# Shaping a nanobody against ribosomal protein uL22

The binder covers a mostly helical surface, where nonpolar side chains lie beside charged ones and a short loop exposes its backbone. This surface belongs to large ribosomal subunit protein uL22 from unclassified Spirochaetota.

Target sequence: MVARAEAKYVRISGRKVNKYGRAVKHLPYKEAKAALNLVTAHGARTLYKVMQSAVSNLMAKSKNIDEDTIKVDSVRVNEGPTLKRWRPRARGRADRIRKRTCHIEVIVSGEEIKK

Starting nanobody: QVQLVESGGGLVQAGGSLRLSCAASGSISSMDRMGWYRQAPGKQREVVATSISFLPSYYADSVKGRFTISRDNDKNTVDLQMNNLKPEDTADYYCRAIKNLDGDGYPEYWGQGTQVTVSS

This is the structural model for those sequences.
């Protein structure tokens, strides 16, 4: 049983998220969830939310998923568009600020409880 | 070839402490994940603790506050300090390591196990 979730146009650089994705890829969900939940960085928090959404989608497909069998199969992080913003400065000047974005995809798998 | 060698198992009374050690041999220069698993007779193998790269370590709820995993990347070793042991901790304890081959997969290695017996 497999499910996915995706977040697009997340206002964080893909590099910052991808390091957490590599760290938890192929881990049991239980381990990945606990580890990411302890990290306060935005990249870890964002990945945690997308991972939770993927698991929720998996549970919606079957009410008998054995949570202990759930694994993080894939974390794909692609660079999104760079957002450009203007910030007023003293003396009539304005600075251009670039805000990077990314797209995050998490795929999880799990097995049904056997009777 | 890579081998994991566990040591430190034995018989201990409830409330006591043991320290398990897992040394990697061979050409492993670093391991992304190293951890301890256990299996009691007739039960499924379960995770006890995992050292996960730069992230906080994972602990099973049944061992939180009692067990501490530590890692020496230079020696490619992982230790499990087990305090306040209970009869329920009686099991074979296995070391596991996962190496990232940079796109060539995630091979995993298991040790042969070390027996921990906690008596009342």
């Amino acid at each position: 049983m497999v499910a996915r979730a995706e977040a697009k146009y997340v206002r964080i650089s893909g590099r910052k998220v991808n390091k957490y994705g590599r760290a938890v890829k192929h881990l049991p969900y239980k381990e990945a969830k606990a580890a990411l939940n302890l990290v306060t960085a935005h990249g870890a928090r964002t990945l945690y939310k997308v991972m939770q959404s993927a698991v929720s989608n998996l549970m919606a497909k079957s009410k008998n998923i054995d949570e202990d069998t759930i694994k993080v199969d894939s974390v794909r992080v692609n660079e999104g568009p760079t957002l450009k913003r203007w910030r007023p400065r003293a003396r009539g000047r304005a600075d251009r600020i670039r805000k990077r974005t990314c797209h995050i995809e998490v795929i999880v798998s799990g097995e049904e409880i056997k009777k | 070839q890579v081998q994991l060698v566990e040591s430190g198992g034995g018989l201990v009374q409830a409330g006591g402490s043991l320290r398990l050690s897992c040394a990697a041999s061979g050409s492993i220069s670093s391991m992304d994940r190293m951890g301890w698993y256990r299996q009691a007779p007739g039960k499924q193998r379960e995770v006890v603790a995992t050292s996960i790269s730069f992230l906080p370590s994972y602990y099973a709820d049944s061992v939180k506050g009692r067990f501490t995993i530590s890692r020496d990347n230079d020696k490619n070793t992982v230790d499990l300090q087990m305090n306040n042991l209970k009869p329920e901790d009686t099991a074979d304890y296995y070391c596991r390591a996962i190496k990232n081959l940079d796109g060539d997969g995630y091979p995993e290695y298991w040790g042969q196990g070390t027996q921990v017996t906690v008596s009342s």

Every structure and binding effect described here is a computational prediction, not a measurement. Residues are numbered sequentially along each chain, not by an antibody scheme, and CDR1 to CDR3 are the nanobody's variable loops. Each variant makes substitutions in the current lead, the best binder so far, and is compared with it. Substituted residues are always the binder's, and the partners they contact are always the target's.

## Variant 1

Q: Ser53 in CDR2 has no steady contact with the target. What does S53R do?

A: It scores above the starting design and becomes the current lead. Arg53 only grazes Ala23, so the benefit may be indirect. Binder Leu55 gains Leu36, binder Gly103's backbone hydrogen-bonds to Lys25, and binder Arg33 shifts its hydrogen bond from the backbone of Lys25 to that of His26. Binder Phe54 loses Lys19 and Tyr20.

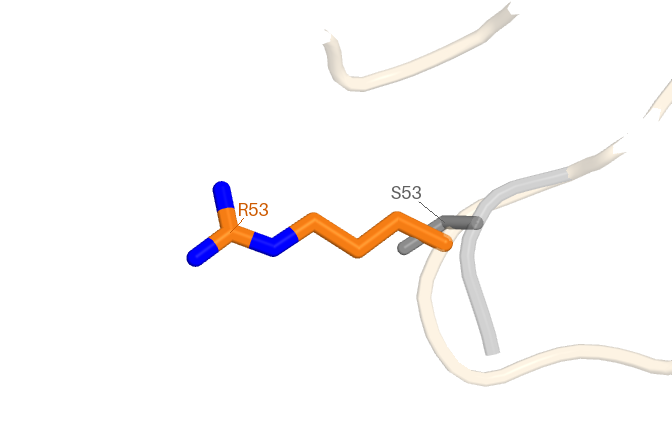
S53R is shown with the old side chain gray and the new orange; target residues, blue in other close-ups, are too distant to appear. Throughout, dashed lines are the polar contacts of just the one model drawn; some don't hold up in repeat predictions, and the text doesn't count them.

## Variant 2

Q: Arg33 in CDR1 bonds to the His26 backbone and touches Leu27, while Pro56 in CDR2 rests on Leu38 and Val39. How does R33E+P56G fare?

A: It is a far poorer predicted binder. The nanobody sits differently, with Glu33 hydrogen-bonding to target Ser53 and Gly56 brushing Lys8. Either substitution could have undone the original fit.

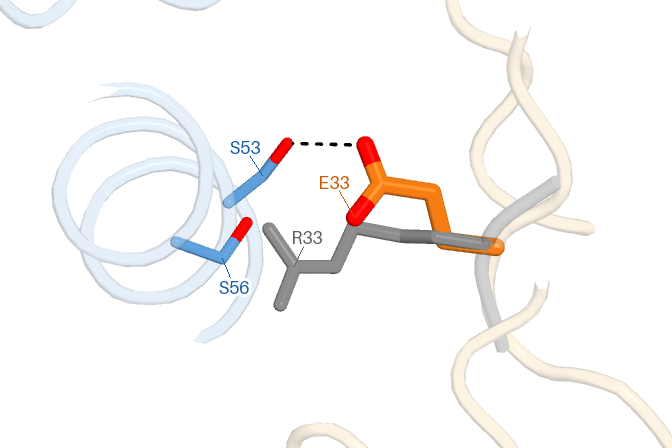
R33E is shown with target Ser53 and Ser56.

## Variant 3

Q: Leu55 in CDR2 nestles among Tyr20, Ala23, Ala35 and Leu36. What follows from L55M?

A: The variant underperforms badly in silico, with no reliable placement on the target. Methionine is also nonpolar, but its flexible, unbranched chain may fill this hollow less well.

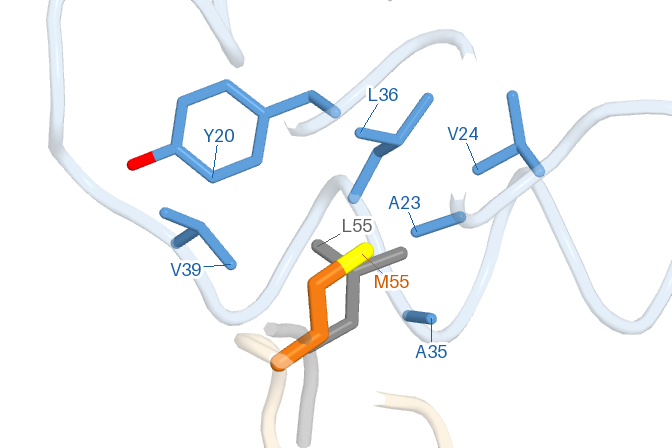
L55M appears among target Tyr20, Ala23, Ala35 and Leu36.

## Variant 4

Q: Pro56 covers Leu38 and Val39, Tyr58 in CDR2 lies against Glu31 and Ala34, and Asp102 in CDR3 grazes Arg22 and Lys25. What about P56K+Y58R+D102E?

A: It scores far below the current lead, and its position is uncertain. Replacing packing rings with flexible, charged chains is a plausible cause, though no substitution is isolated.

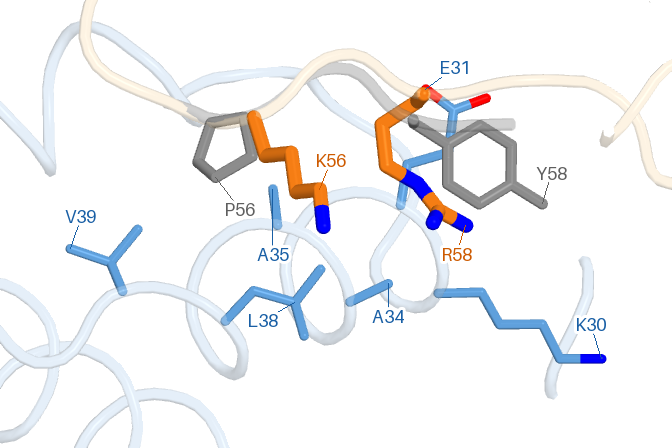
Y58R and P56K are drawn with target Glu31, Ala34, Leu38 and Val39.

## Variant 5

Q: Arg33 contacts the His26 backbone and Leu27, and Tyr106 in CDR3 leans on His26. How does R33Q+Y106H compare?

A: This is a better predicted binder, and both substitutions are kept. Gln33 hydrogen-bonds to the backbone of Ala23 and Lys25 and still meets Leu27, while His106 only skims His26. Binder framework residues Tyr37 and Val47 pick up Glu31, binder Phe54 regains Lys19, and binder Leu55 loses Ala23. A neutral amide may suit this basic neighborhood better than arginine, but either substitution could be responsible.

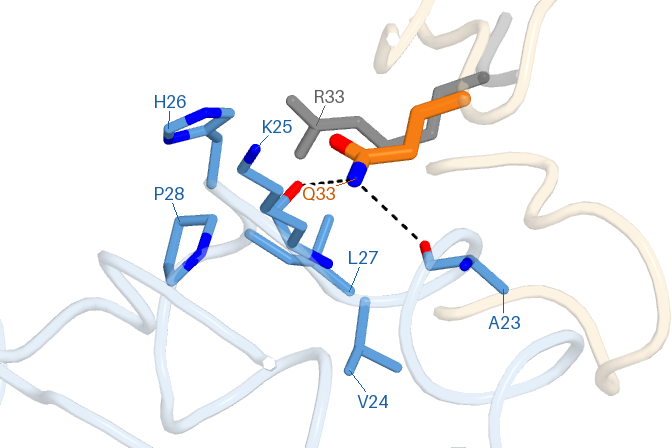
R33Q faces target Ala23, Lys25, His26 and Leu27.

## Variant 6

Q: Phe54 in CDR2 touches Lys19, Pro56 sits on Leu38 and Val39, and Gly103 in CDR3 brushes Lys25. What comes of F54S+P56A+G103S?

A: The result scores far below the current lead, and no dependable complex emerges. Trimming both CDR2 side chains probably removes useful nonpolar surface, although Ser103 may contribute.

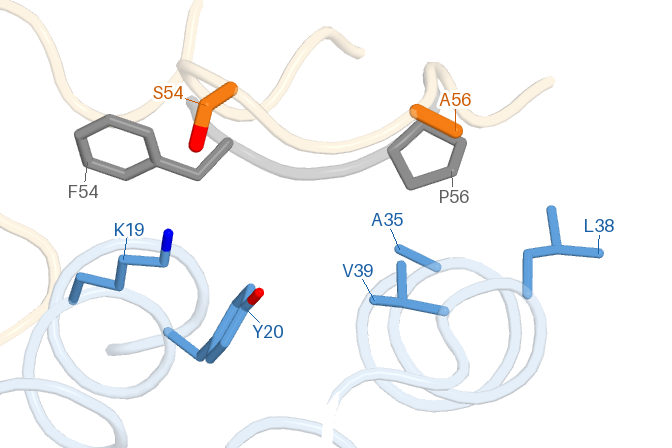
P56A and F54S appear with target Lys19, Tyr20, Leu38 and Val39.

## Variant 7

Q: Arg53 grazes Ala23, while Asn100 in CDR3 hydrogen-bonds to the backbone of Arg22 and Lys25 and lies against Lys25. What does R53Y+N100D do?

A: It underperforms heavily in silico and cannot be placed with confidence. Aspartate lacks asparagine's side-chain hydrogen-bond donor, which may matter here, but the previously helpful Arg53 is also gone.

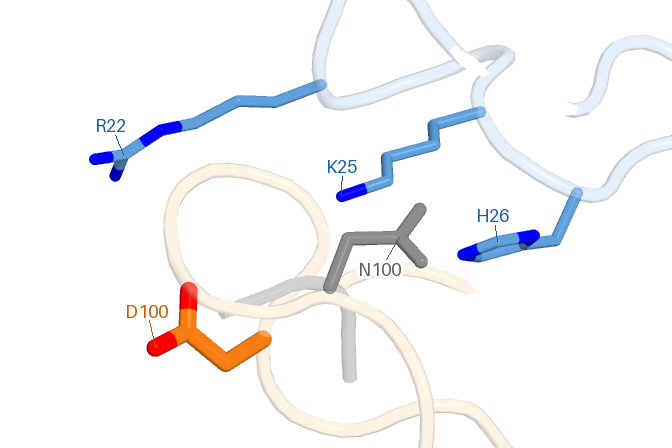
N100D is shown beside target Arg22, Lys25 and His26.

## Variant 8

Q: Phe54 meets Lys19, and Pro56 spans Leu38 and Val39. How does F54M+P56K fare?

A: The pair makes a much poorer predicted binder. Met54 keeps Lys19 and Lys56 keeps Leu38, but neither Lys56 nor binder Leu55 holds Val39. Uncovering that nonpolar residue is a likely cost.

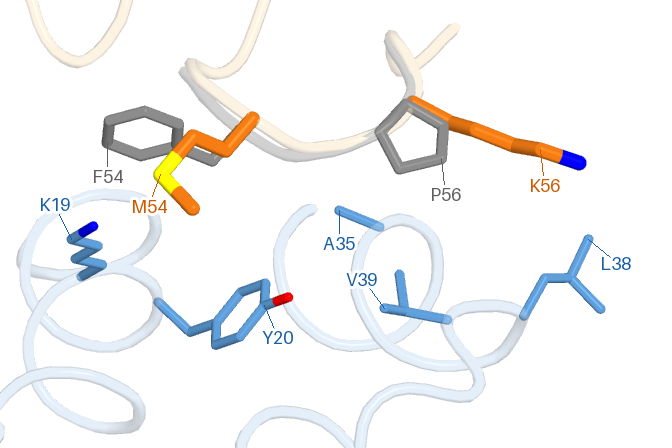
P56K and F54M are drawn with target Lys19, Tyr20, Leu38 and Val39.

## Variant 9

Q: His106 makes only glancing contact with His26. What happens with H106K?

A: It outperforms the current lead in silico and replaces it. Lys106 has no steady partner in this model, so the contacts do not explain the gain.

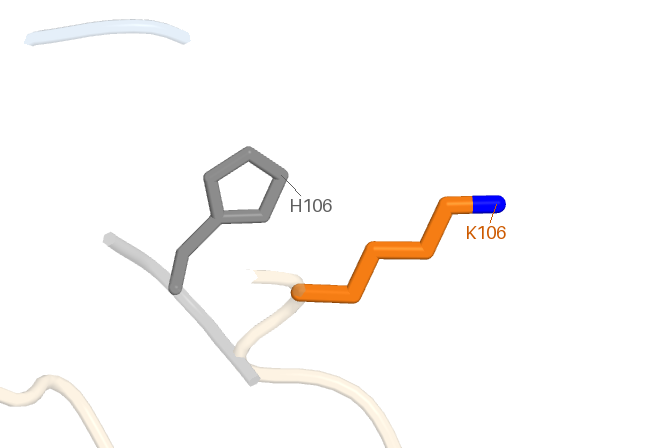
H106K is shown in close-up.

## Variant 10

Q: Gln33 bonds to the Ala23 and Lys25 backbone and touches Leu27, while Asp102 has no stable partner. What about Q33E+D102E?

A: It scores far below the current lead, with no trustworthy binding position. Glutamate's side chain cannot donate hydrogen bonds to backbone carbonyls, a plausible reason, though D102E is not tested separately.

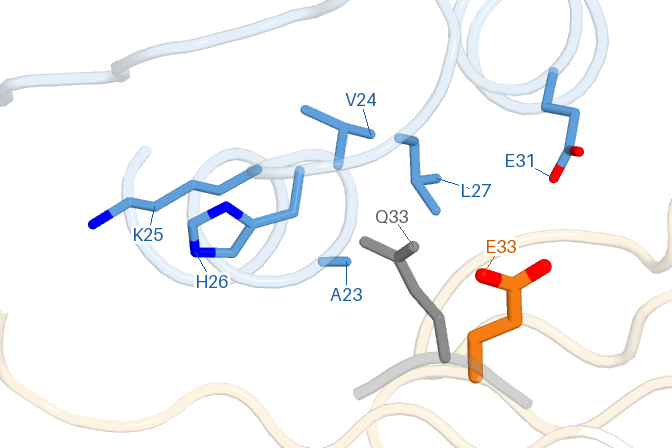
Q33E appears with target Ala23, Lys25, Leu27 and Glu31.

## Variant 11

Q: Pro56 still rests on Leu38 and Val39. What does P56A do alone?

A: It yields a far poorer predicted binder. Ala56 reaches only Leu38, and binder Asn100 loses a hydrogen bond to His26. Proline's ring probably both covers Val39 and holds CDR2 in shape.

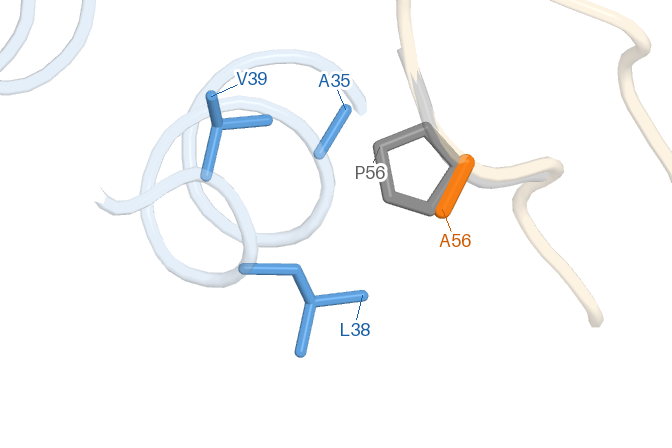
P56A is shown with target Ala35, Leu38 and Val39.

## Variant 12

Q: Phe54 lies against Lys19, and Lys99 in CDR3 has no lasting contact. How does F54K+K99R compare?

A: It scores about level with the current lead and is not kept. Lys54 brushes Lys19 and Tyr20, and Arg99 finds no steady partner. Binder Leu55 gains Ala23 and binder Leu101 gains Arg22, perhaps offsetting the lost ring.

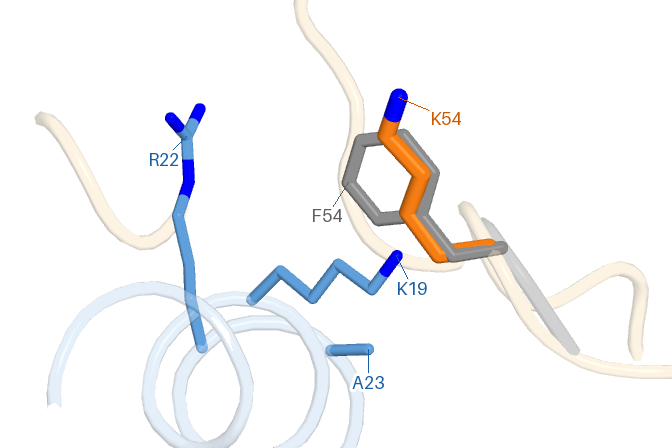
F54K is drawn near target Lys19, Arg22 and Ala23.

## Variant 13

Q: Asp32 in CDR1 skims Arg22 and Ala23, and Tyr58 covers Glu31 and Ala34. What follows from D32E+Y58N?

A: In silico it underperforms by a wide margin, and its placement is unresolved. Losing tyrosine's broad face against the helix seems the likelier cause, but the substitutions are not separated.

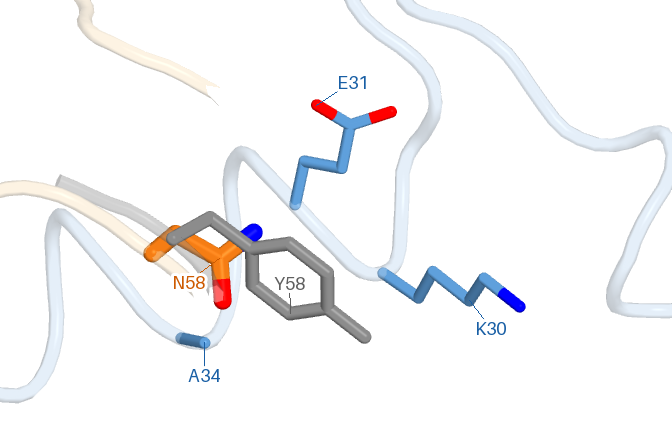
Y58N appears beside target Lys30, Glu31 and Ala34.

## Variant 14

Q: With Asp32 again near Arg22 and Ala23, and Tyr58 on Glu31 and Ala34, what does D32W+Y58E do?

A: It scores below the current lead and docks differently. Trp32 lies on Glu31, Ala34, Ala35 and Leu38, while Glu58 forms a salt bridge with Lys19 and hydrogen-bonds to Tyr20. Tryptophan takes over tyrosine's former patch, suggesting that this surface favors an aromatic ring.

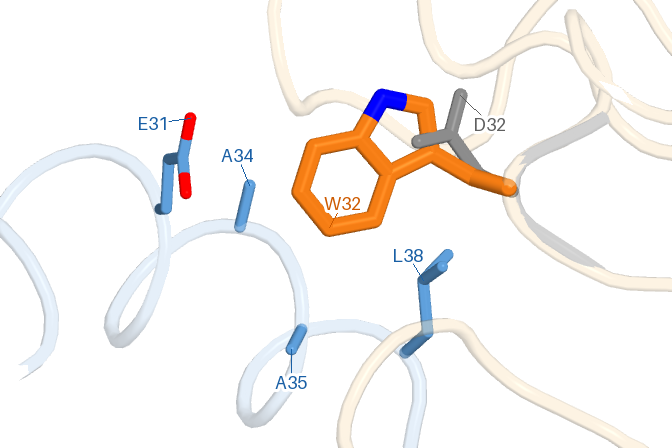
D32W is shown with target Glu31, Ala34, Ala35 and Leu38.

## Variant 15

Q: Ile52 in CDR2 touches Ala23 and Leu27; Leu55 meets Tyr20, Ala35, Leu36 and Val39; Asn100 engages Arg22, Lys25 and His26. How does I52R+L55H+N100I fare?

A: It is a much poorer predicted binder, lacking a convincing docked arrangement. Polar groups replace nonpolar packing and a hydrogen-bonding amide disappears, and any of these changes could be responsible.

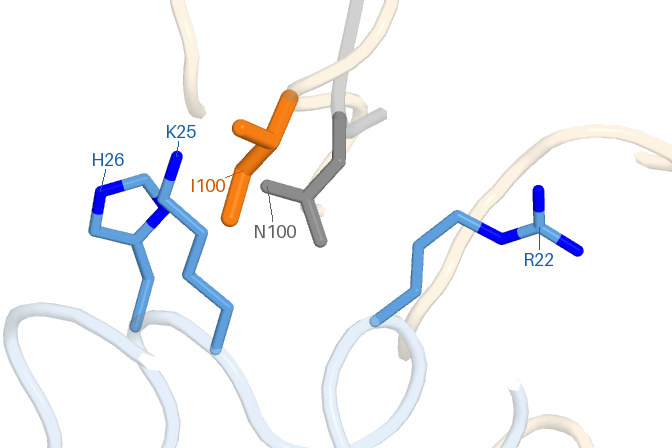
N100I is drawn with target Arg22, Lys25 and His26.

## Variant 16

Q: Phe54 contacts Lys19. In CDR3, Ile98 grazes Lys25 and His26, and Gly105 has no steady partner. What about F54K+I98V+G105S?

A: The combination scores above the current lead and is carried forward. Lys54 just reaches Tyr20, Val98 grazes the same residues as before, and Ser105 has no steady partner either. These contacts leave the improvement unexplained.

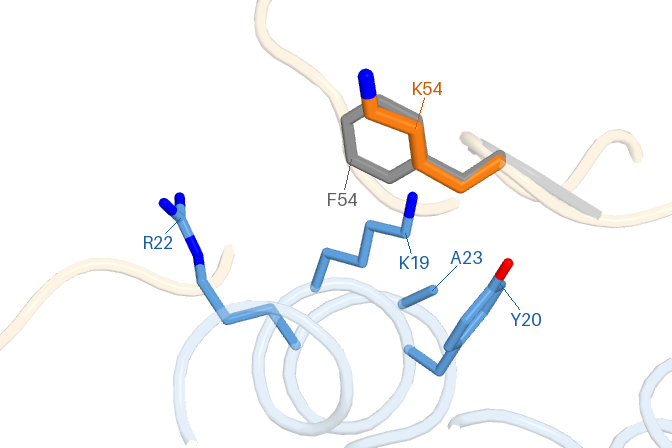
F54K appears with target Lys19, Tyr20, Arg22 and Ala23.

## Variant 17

Q: Leu55 is surrounded by Tyr20, Ala23, Ala35, Leu36 and Val39. What does L55H do alone?

A: It underperforms severely in silico, leaving no reliable model of the complex. A flat, polar ring probably fits this hollow poorly. Since methionine also fares badly, shape seems to matter alongside hydrophobicity.

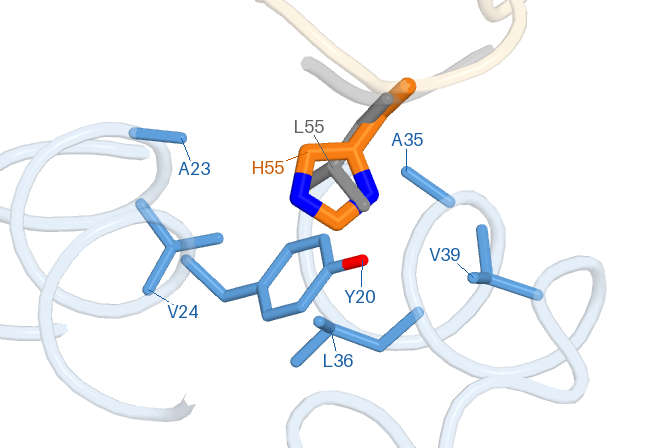
L55H is shown among target Tyr20, Ala23, Ala35, Leu36 and Val39.

## Variant 18

Q: Lys54 brushes Tyr20, Pro56 covers Leu38 and Val39, and Asn100 hydrogen-bonds to Arg22, Lys25 and His26. How does K54L+P56V+N100D compare?

A: It scores far below the current lead, with its orientation in doubt. Earlier variants point to the lost proline, and possibly the lost amide, more than to Leu54.

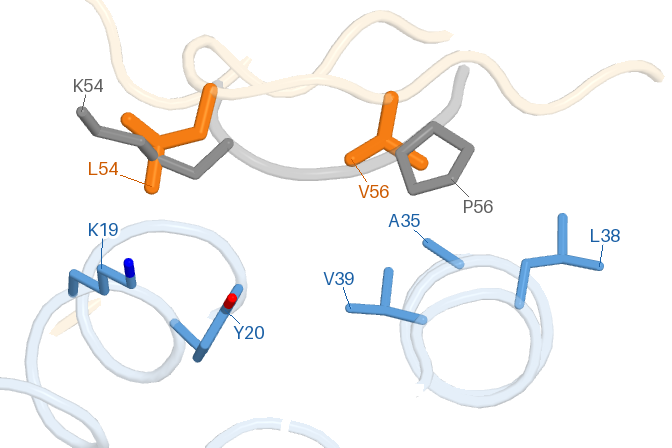
P56V and K54L are drawn with target Lys19, Tyr20, Leu38 and Val39.

## Variant 19

Q: Lys54 lightly touches Tyr20, and Pro107 in CDR3 rests on His26. What comes of K54Y+P107L?

A: A better predicted binder results, and both substitutions stay. Tyr54 lies against Lys19 and Tyr20, while Leu107 has no steady contact. The backbones of binder Leu101 and Gly103 hydrogen-bond to Lys25, and binder Asp102 forms a salt bridge with Arg22. Binder Arg53 no longer crowds the like-charged Arg22, though binder Tyr37 and Val47 lose Glu31. Aromatic packing, a resettled CDR3, or both may explain the gain.

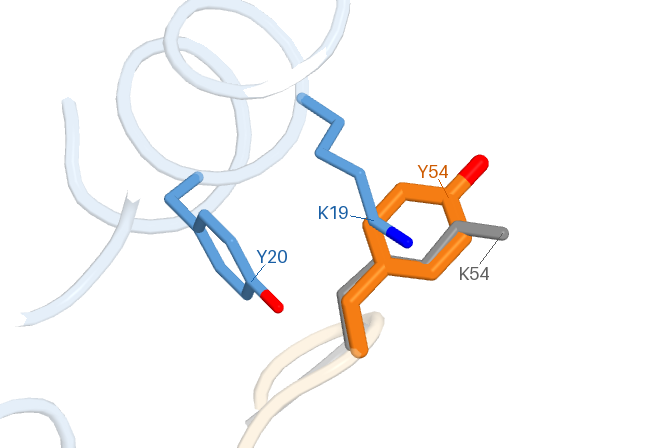
K54Y appears beside target Lys19 and Tyr20.

## What the target wants from a binder

Variant 19 is the best design overall and a far better predicted binder than the start. It carries R33Q+S53R+F54Y+I98V+G105S+Y106K+P107L.

Final sequence: QVQLVESGGGLVQAGGSLRLSCAASGSISSMDQMGWYRQAPGKQREVVATSIRYLPSYYADSVKGRFTISRDNDKNTVDLQMNNLKPEDTADYYCRAVKNLDGDSKLEYWGQGTQVTVSS

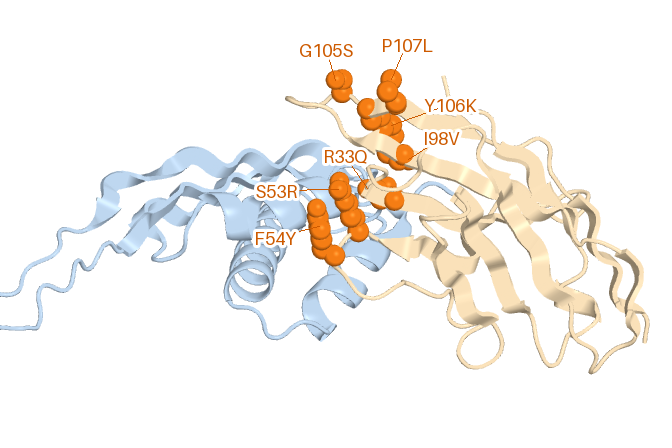
The final complex shows the target in pale blue and the binder in pale orange, with side chains that differ from the start as orange spheres.

The predictions most clearly favor a closely fitted nonpolar core in CDR2: Leu55 against target Tyr20, Ala35, Leu36 and Val39, and Pro56 over Leu38 and Val39. Around it, the best design keeps aliphatic Ile52 on Ala23 and Leu27, and aromatic Tyr58 along Lys30, Glu31 and Ala34. Binder position 54 is more tolerant, with phenylalanine, lysine and tyrosine each appearing in a lead.

Along the target backbone from Arg22 to Lys25, the predictions favor neutral amides, binder Gln33 and Asn100, although that evidence comes from combined substitutions. Acidic CDR3 residues complete the modelled interface, with Asp102 pairing with target Arg22 and Asp104 with target Arg76.

The predictions argue against replacing binder Leu55 or Pro56, even conservatively. More tentatively, they disfavor acids at binder positions 33 and 100 and loss of the ring at 58.